Nanobody substitutions at the interface with Arp2/3 complex subunit 5

The starting design is a 113-residue nanobody (VHH) that sits against a largely helical surface of actin-related protein 2/3 complex subunit 5 from Triparma. All structures are computer models, and the effects on binding are predicted from their interfaces, not measured. Residues are numbered sequentially along each chain, not by an antibody scheme.

Target sequence: MSSEEEISAAVNARKGKVAGMLSGDKTSALRVALTDPPVTSKNPDTKAINCNTVGDVITAVGESDIDSVIEKLEMAECDILMKYIYKLLGDTSHSDKSGVMLKWHAKLLKKTGMGSIVRSMTDRKTV

Starting design: EVQLVESGGGVVQPGGSLRLSCVASRITSGMPVMAWYRQTPGNQRDWLATIVKNGNSVYADSVKGRFTVSRDNAKNTVYLQMNSLRPEDTALYYCRDDYEGYWGQGTLVTVSS

Modelled complex:
């Protein structure tokens, strides 16, 4: 089990790596953002950094590109992304971007079906 | 425990309208993400619409333009206005708190001539 300091370091490193990738291949940026989510962290601020990193990527993707990005994701990555979408939708500080998040939600459901909603909510690994 | 109760189901002719309500009790989250689903016998539940706290919403293609989801945050209530109903809309309709994972008991809608 990683220490809280190790988790925080990994999350901040990922944020920096993703930020450098946003001008290029956004699919790769999203996959990096979804890697090793800080599910064991006890620090909400650490979890929020990674949630915001995912949010930065999905809002940077143009609406016409969302389907092609989702197509390239593995099902496990889709499940992690659905968890982040629900967290972002539930956060009032992101309410101005809820339209974009809802588009990702609907398009992700087309790929994953109802199974992803069930898996993301019954799994105790909170992002 | 959070409890969701749907109401407003009934029997209606094709082309008719119904308005479903979903009232939540013992909510601590403020219902940030709420959704409507339906189920016909022998099939999985189908997603219909999602609505977030500020009223933004998204719809499945099968109901877009005919169904409208709305909410009254002061009453902890979510609505589904169903217009231009068809026999294939016959189903048990559920609301769900998609943020917390709670389901209602369902309300039956029958569309028949």
């Amino acid at each position: 089990m990683s220490s809280e300091e190790e988790i925080s370091a990994a999350v901040n490193a990922r944020k920096g790596k993703v930020a450098g990738m946003l001008s290029g291949d956004k699919t790769s940026a999203l996959r990096v953002a979804l890697t090793d989510p800080p599910v064991t962290s006890k620090n909400p601020d650490t979890k929020a950094i990674n949630c915001n990193t995912v949010g930065d990527v999905i809002t940077a993707v143009g609406e016409s590109d969302i389907d092609s990005v989702i197509e390239k994701l593995e099902m496990a990555e889709c499940d992690i992304l659905m968890k982040y979408i629900y967290k972002l939708l539930g956060d009032t500080s992101h309410s101005d971007k809820s339209g974009v998040m809802l588009k990702w939600h609907a398009k992700l459901l087309k790929k994953t079906g109802m199974g992803s909603i069930v898996r993301s909510m019954t799994d105790r690994k909170t992002v | 425990e959070v409890q969701l109760v749907e109401s407003g189901g009934g029997v209606v002719q094709p082309g008719g309208s119904l308005r479903l309500s979903c009232v939540a009790s013992r909510i601590t989250s403020g219902m940030p993400v709420m959704a409507w689903y339906r189920q016909t016998p022998g099939n999985q539940r189908d997603w219909l619409a999602t609505i977030v706290k500020n009223g933004n919403s998204v719809y499945a293609d099968s109901v877009k333009g005919r169904f409208t989801v709305s909410r009254d945050n002061a009453k902890n209530t979510v609505y589904l206005q169903m217009n231009s109903l068809r026999p294939e809309d016959t189903a048990l309709y559920y609301c769900r708190d998609d943020y917390e994972g709670y389901w209602g008991q369902g309300t039956l809608v029958t569309v028949s001539s």

The binder's Pro32 and Val33 (CDR1) and Asp98 and Tyr99 (CDR3) cover target Tyr86, Leu89 and Gly90. In CDR2, Thr50, Val52 and Val58 gather around target Leu102, with hydrogen bonds from Thr50 to target His105 and from Asn54 and Asn56 to target Ser98. Framework residues Tyr37, Trp47 and Trp103 meet target Ala106, Leu109 and Met114, while Asp61 forms a salt bridge with target Lys110. Each mutant is made from, and compared with, the best design so far, called the working design.

1. Ser57 to Gly, Val58 to Phe, Asp98 to Gln and Gly101 to Ser together have a strongly negative predicted effect. The mutant cannot be placed reliably on the target. Val58 lies against target Leu102 and Ala106, where a phenyl ring may be too bulky, but no substitution can be singled out.

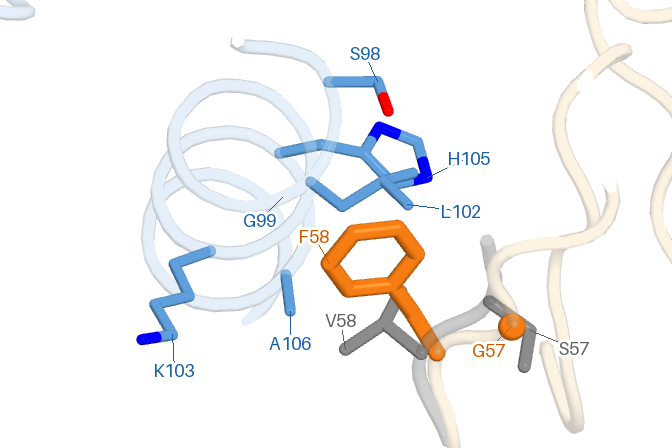
Val58 to Phe and Ser57 to Gly near target Leu102 and Ala106, overlaid on the earlier pose, with old side chains gray, new ones orange and target residues blue. These views use one predicted model apiece and draw its polar contacts as dashes; the text follows the consensus of the predictions, so the two can differ.

2. For Pro32 to Lys with Lys53 to Tyr, the predicted effect is positive. Lys32 touches target Gly90 as the proline does. Whereas Lys53 has no lasting contact, Tyr53 lies along target Gly90, Asp91, Thr92 and Ser95 and hydrogen-bonds to the Asp91 backbone. A ring with a polar tip plausibly suits this loop, although the substitutions are not tested separately. This mutant becomes the working design.

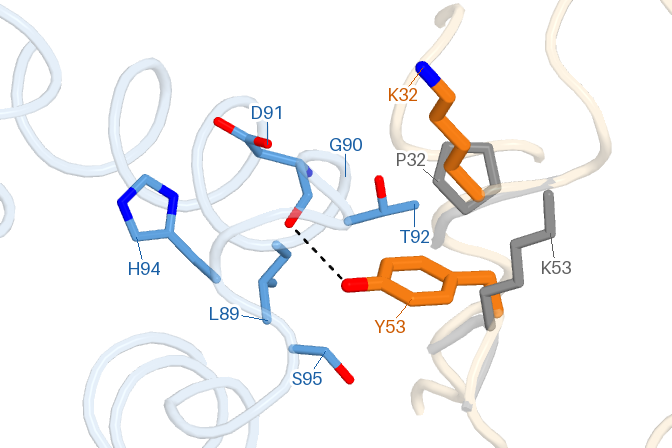
Lys53 to Tyr and Pro32 to Lys beside target Gly90, Asp91 and Thr92.

3. Combining Asn54 to Ser, Asn56 to Asp, Ser57 to Thr and Arg96 to Phe gives a large negative predicted effect. No dependable pose emerges. In the working design, binder Asn54 hydrogen-bonds to target Ser95 and Ser98, Asn56 also bonds to Ser98, and Arg96 rests against target Met121. The shorter Ser54 may not reach its partners, though any of these substitutions could contribute.

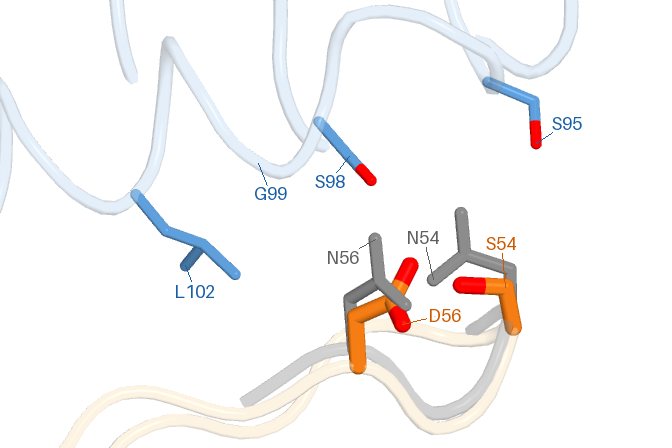
Asn56 to Asp and Asn54 to Ser near target Ser95 and Ser98, overlaid on the earlier pose.

4. Tyr53 reverts to Lys and Asn56 changes to Ala, and the predicted effect is strongly negative. Lys53 again fails to engage the target loop. Ala56 cannot hydrogen-bond to target Ser98, and neighboring Asn54 also loses bonds to target Ser95 and Ser98. CDR2 thus appears to give up both its ring contact and much of its polar support.

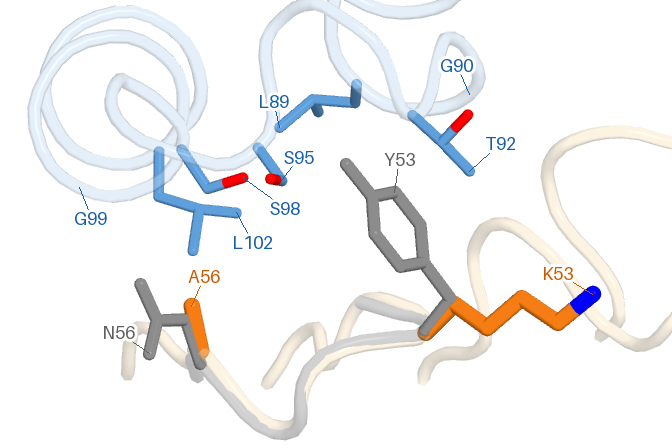
Tyr53 to Lys and Asn56 to Ala near target Thr92, Ser95 and Ser98.

5. The predicted effect of Tyr53 to Leu with Gly101 to Ala is negative. Leu53 only grazes target Thr92 and lacks the bond to the Asp91 backbone, and binder Asn54 loses a bond to target Ser95. Position 101 gives up a marginal contact with target Met121. A hydrophobic side chain alone seems a poor replacement for tyrosine on this polar loop.

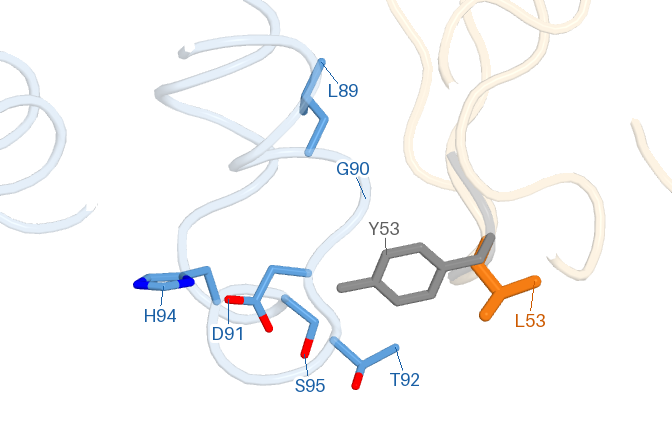
Tyr53 to Leu beside target Gly90, Asp91 and Thr92.

6. Val33 to Ile with Asn56 to Thr is predicted to be essentially neutral. Ile33 keeps the valine's contacts with target Tyr86 and Leu89. Thr56 trades the hydrogen bond to target Ser98 for close contact with Ser98 and Leu102. A few contacts lapse elsewhere, including that of binder Tyr99 with target Tyr86. The Asn56 bond appears replaceable, but the working design is unchanged.

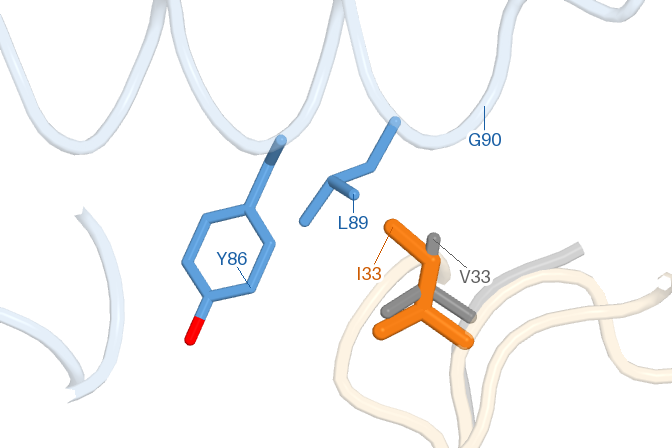
Val33 to Ile next to target Tyr86, Leu89 and Gly90.

7. With Tyr53 to Phe and Ser57 to Met, the predicted effect is sharply negative. Phe53 covers the same target residues as tyrosine but makes no hydrogen bond to the Asp91 backbone. Position 57 remains at the fringe of target Leu102. The missing hydroxyl is a likely cause, although a cost from methionine cannot be excluded.

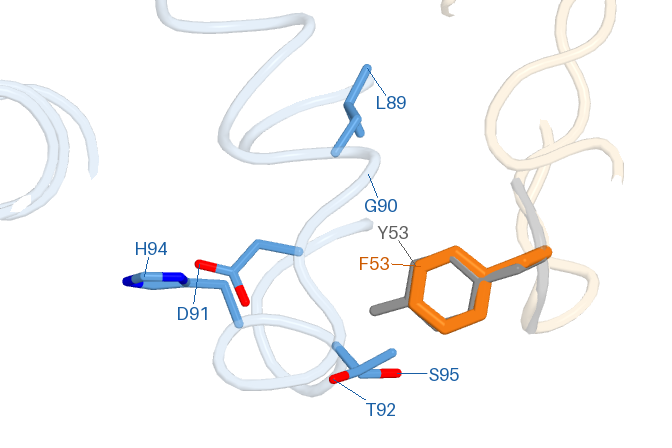
Tyr53 to Phe along target Gly90, Asp91, Thr92 and Ser95.

8. Ser57 to Ala and Arg96 to Lys leave predicted binding about the same. Ala57, like serine, just brushes target Leu102. Lys96 keeps the positive charge but replaces arginine's firmer contact with target Met121 by glancing ones with Ile117 and Met121. Both positions seem to tolerate conservative changes, and neither substitution is retained.

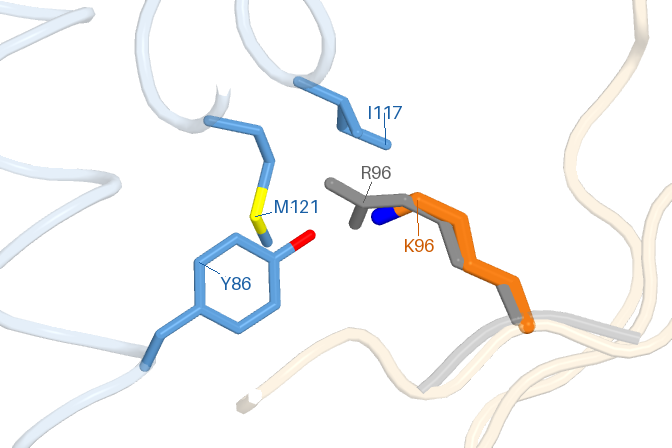
Arg96 to Lys near target Ile117 and Met121.

9. A large negative effect is predicted for Thr50 to Ile, Tyr53 to Ser, Val58 to Ile and Tyr99 to Phe. Ser53 falls short of the target loop, and Ile50 cannot hydrogen-bond to target His105. Ile58 meets target Lys103 in place of Ala106, while Phe99 keeps the tyrosine's contacts. Binder Tyr37, Trp47 and Val52 also lose contacts, suggesting a looser fit overall.

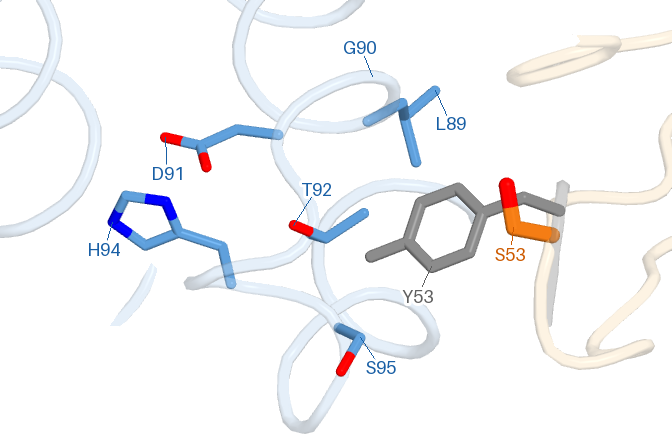
Tyr53 to Ser beside target Asp91, Thr92 and Ser95.

10. Val52 to Ile with Asn56 to Ala has a positive predicted effect. Ile52 stays against target Leu89 but leaves Leu102. Ala56 only skims target Ser98 and Leu102, and binder Asn54 loses its bonds to target Ser95. These losses do not explain the gain. Since Ala56 also occurs in mutant 4, the drop there more likely reflects the removal of Tyr53. The working design now includes Ile52 and Ala56.

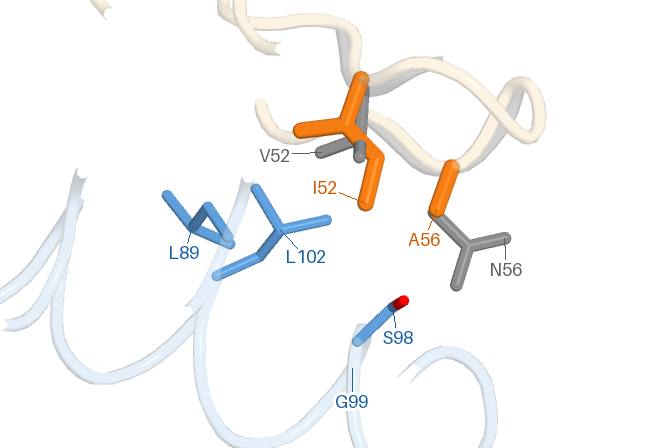
Val52 to Ile and Asn56 to Ala near target Leu89, Ser98 and Leu102.

11. Ile52 to Val, Tyr53 to Phe, Ala56 to Asp and Tyr99 to Phe give a negative predicted effect. Several contacts are nevertheless gained: Val52 reaches target Leu102 again, and Asp56, Asn54 and Asp98 hydrogen-bond to target Ser98, Ser95 and Tyr86, respectively. Phe99 preserves the earlier contacts, but Phe53 again lacks the bond to target Asp91. Polar contacts added elsewhere may not make up for it.

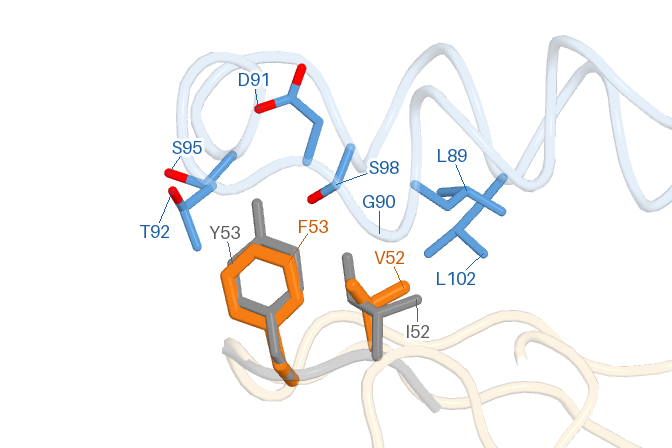
Tyr53 to Phe and Ile52 to Val near target Leu89, Asp91 and Leu102.

12. For Thr50 to Asn, Tyr53 to Phe, Asp98 to Gly and Gly101 to Phe, the predicted effect is strongly negative. The model yields no trustworthy complex. The substitutions remove the Tyr53 hydroxyl, alter the residue facing target His105, delete a side chain touching target Tyr86 and add bulk near target Met121. Their separate costs are unknown.

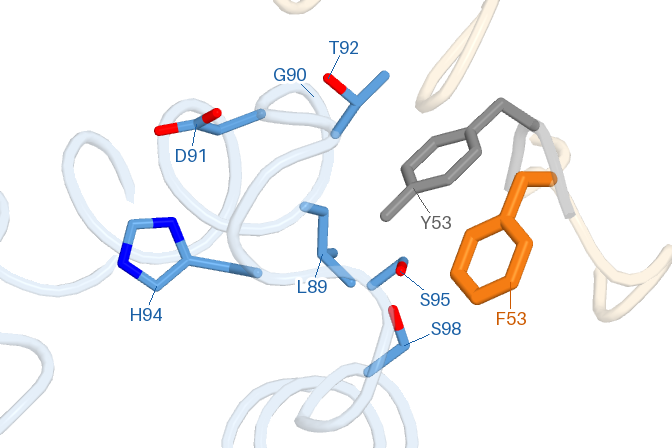
Tyr53 to Phe near target Asp91, Thr92 and Ser95.

13. Pairing Tyr53 to Gly with Val58 to Tyr produces a large negative predicted effect. The binding position is uncertain. Glycine leaves no side chain to cover the target loop around Asp91, while Tyr58, like the phenylalanine of mutant 1, may crowd target Leu102 and Ala106.

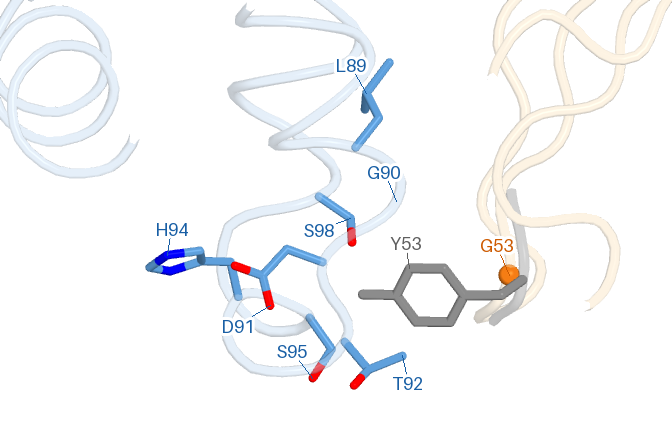
Tyr53 to Gly beside target Gly90, Asp91 and Thr92, overlaid on the earlier pose.

14. The predicted effect of Val33 to Ile, Val58 to Gly, Tyr99 to Trp and Glu100 to Asn is positive. Ile33 adds target Gly90 to its contacts with Tyr86 and Leu89. Trp99 keeps target Gly90 but leaves Tyr86, Gly58 only approaches target Leu102, and position 100 stays clear of the interface. Binder Lys32 and Thr50 lose contact with target Gly90 and His105, respectively. Larger hydrophobic side chains may fit better around Gly90, but Ile33 is part of the neutral mutant 6, and no substitution can take sole credit. All four enter the working design.

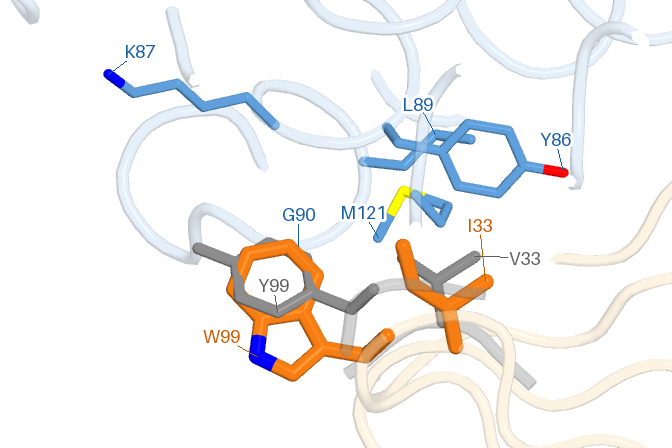
Val33 to Ile and Tyr99 to Trp around target Tyr86, Leu89 and Gly90.

15. Thr50 to Lys and Ile52 to Arg have a strongly negative predicted effect. No convincing arrangement of the two proteins results. The original residues contact target Leu102 and Leu89, respectively, and long, charged side chains are probably hard to bury against these leucines.

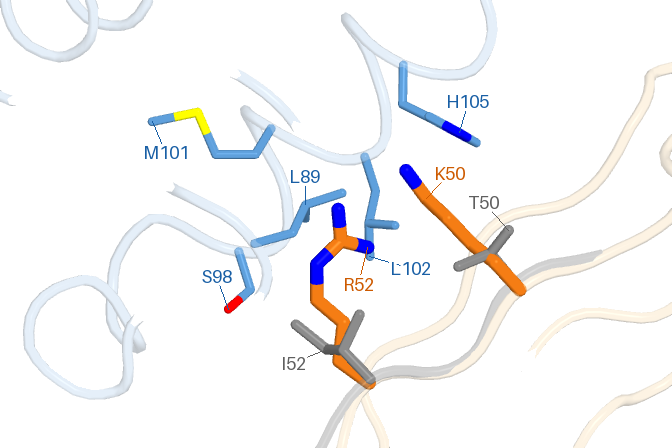
Ile52 to Arg and Thr50 to Lys near target Leu89, Leu102 and His105, overlaid on the earlier pose.

16. When Tyr53 changes to Asp and Gly58 to Ala, the predicted effect is markedly negative. The pose is unresolved. Aspartate removes the ring and would bring a negative charge near target Asp91. This seems a likelier cause than a methyl group at position 58, where earlier working designs accommodate valine.

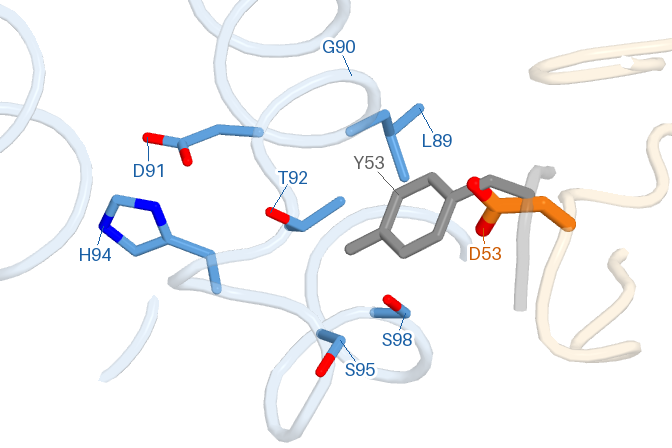
Tyr53 to Asp near target Asp91, Thr92 and Ser95.

17. A large negative effect is predicted for Asn54 to Tyr with Trp99 to Gln. The mutant has no well-defined placement. A bulky ring replaces the amide that hydrogen-bonds to target Ser98, and a flexible polar chain replaces the indole over target Gly90. Either could unsettle the interface.

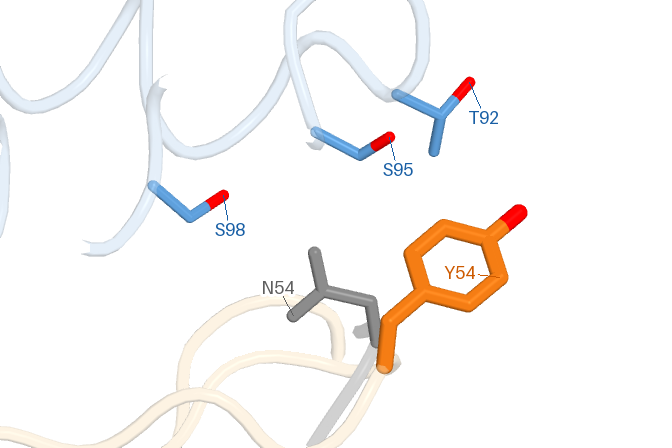
Asn54 to Tyr near target Thr92, Ser95 and Ser98.

18. Tyr53 to Asp, here with Tyr59 to Phe, has a strongly negative predicted effect. The binder shifts, Asp53 retains only a faint contact with target Thr92, and binder Ile33 loses target Gly90. Position 59 stays at the margin of target Ala106. Together with mutant 16, this points to Asp53 as the probable cause.

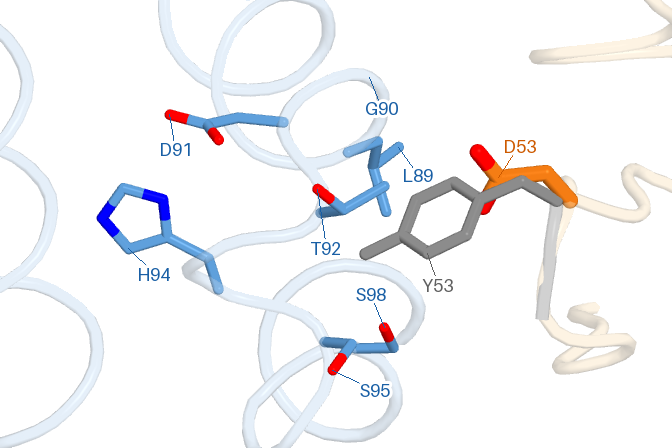
Tyr53 to Asp beside target Gly90, Asp91 and Thr92.

19. For Ile33 to Met with Asn54 to Gln, the predicted effect is large and negative. The complex cannot be modelled with confidence. Both substitutions preserve polarity but lengthen the side chain, which may spoil the fit of position 33 against target Tyr86, Leu89 and Gly90, or the bond from position 54 to target Ser98.

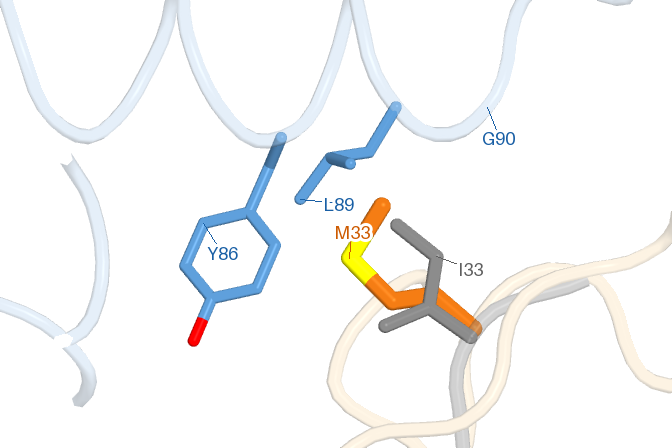
Ile33 to Met next to target Tyr86, Leu89 and Gly90.

The best design overall is mutant 14, which has a confidently modelled interface and far better predicted binding than the start. Its accumulated substitutions are Lys32, Ile33, Ile52, Tyr53, Ala56, Gly58, Trp99 and Asn100.

Final design: EVQLVESGGGVVQPGGSLRLSCVASRITSGMKIMAWYRQTPGNQRDWLATIIYNGASGYADSVKGRFTVSRDNAKNTVYLQMNSLRPEDTALYYCRDDWNGYWGQGTLVTVSS

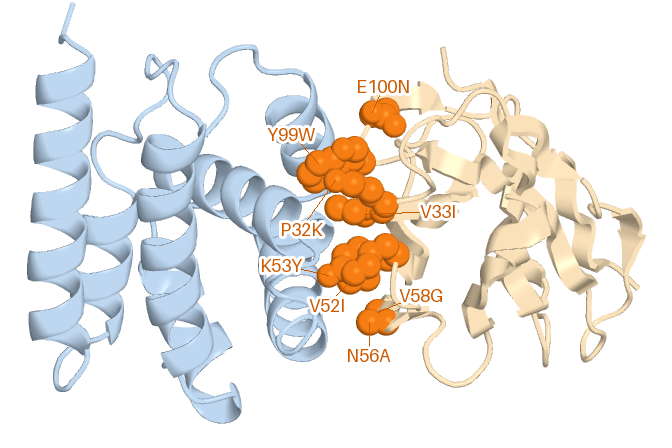
The final complex, with the target pale blue, the binder pale orange and side chains that differ from the start shown as orange spheres.

For this target, the predictions most consistently favor tyrosine at binder position 53, with its ring along the target loop and a hydrogen bond to the Asp91 backbone. Every mutant that replaces it fares worse, even with phenylalanine, although each also carries other substitutions. They also favor asparagine at position 54, facing target Ser98.

Around target Tyr86, Leu89 and Gly90, the favored binder residues are branched and hydrophobic at 33 and 52, preferably isoleucine, and aromatic at 99. Near target Leu102, the better designs have threonine at 50 and small residues at 56 and 58, and position 56 needs no hydrogen bond. Framework Tyr37, Trp47 and Trp103 cover the target surface from His105 to Ile117, and Asp61 pairs with target Lys110, but these binder positions are never varied.

On the evidence of combined substitutions, the predictions favor avoiding charged or small residues at binder position 53, long charged chains at 50 and 52, aromatic rings at 58, and changes in side-chain length at 54.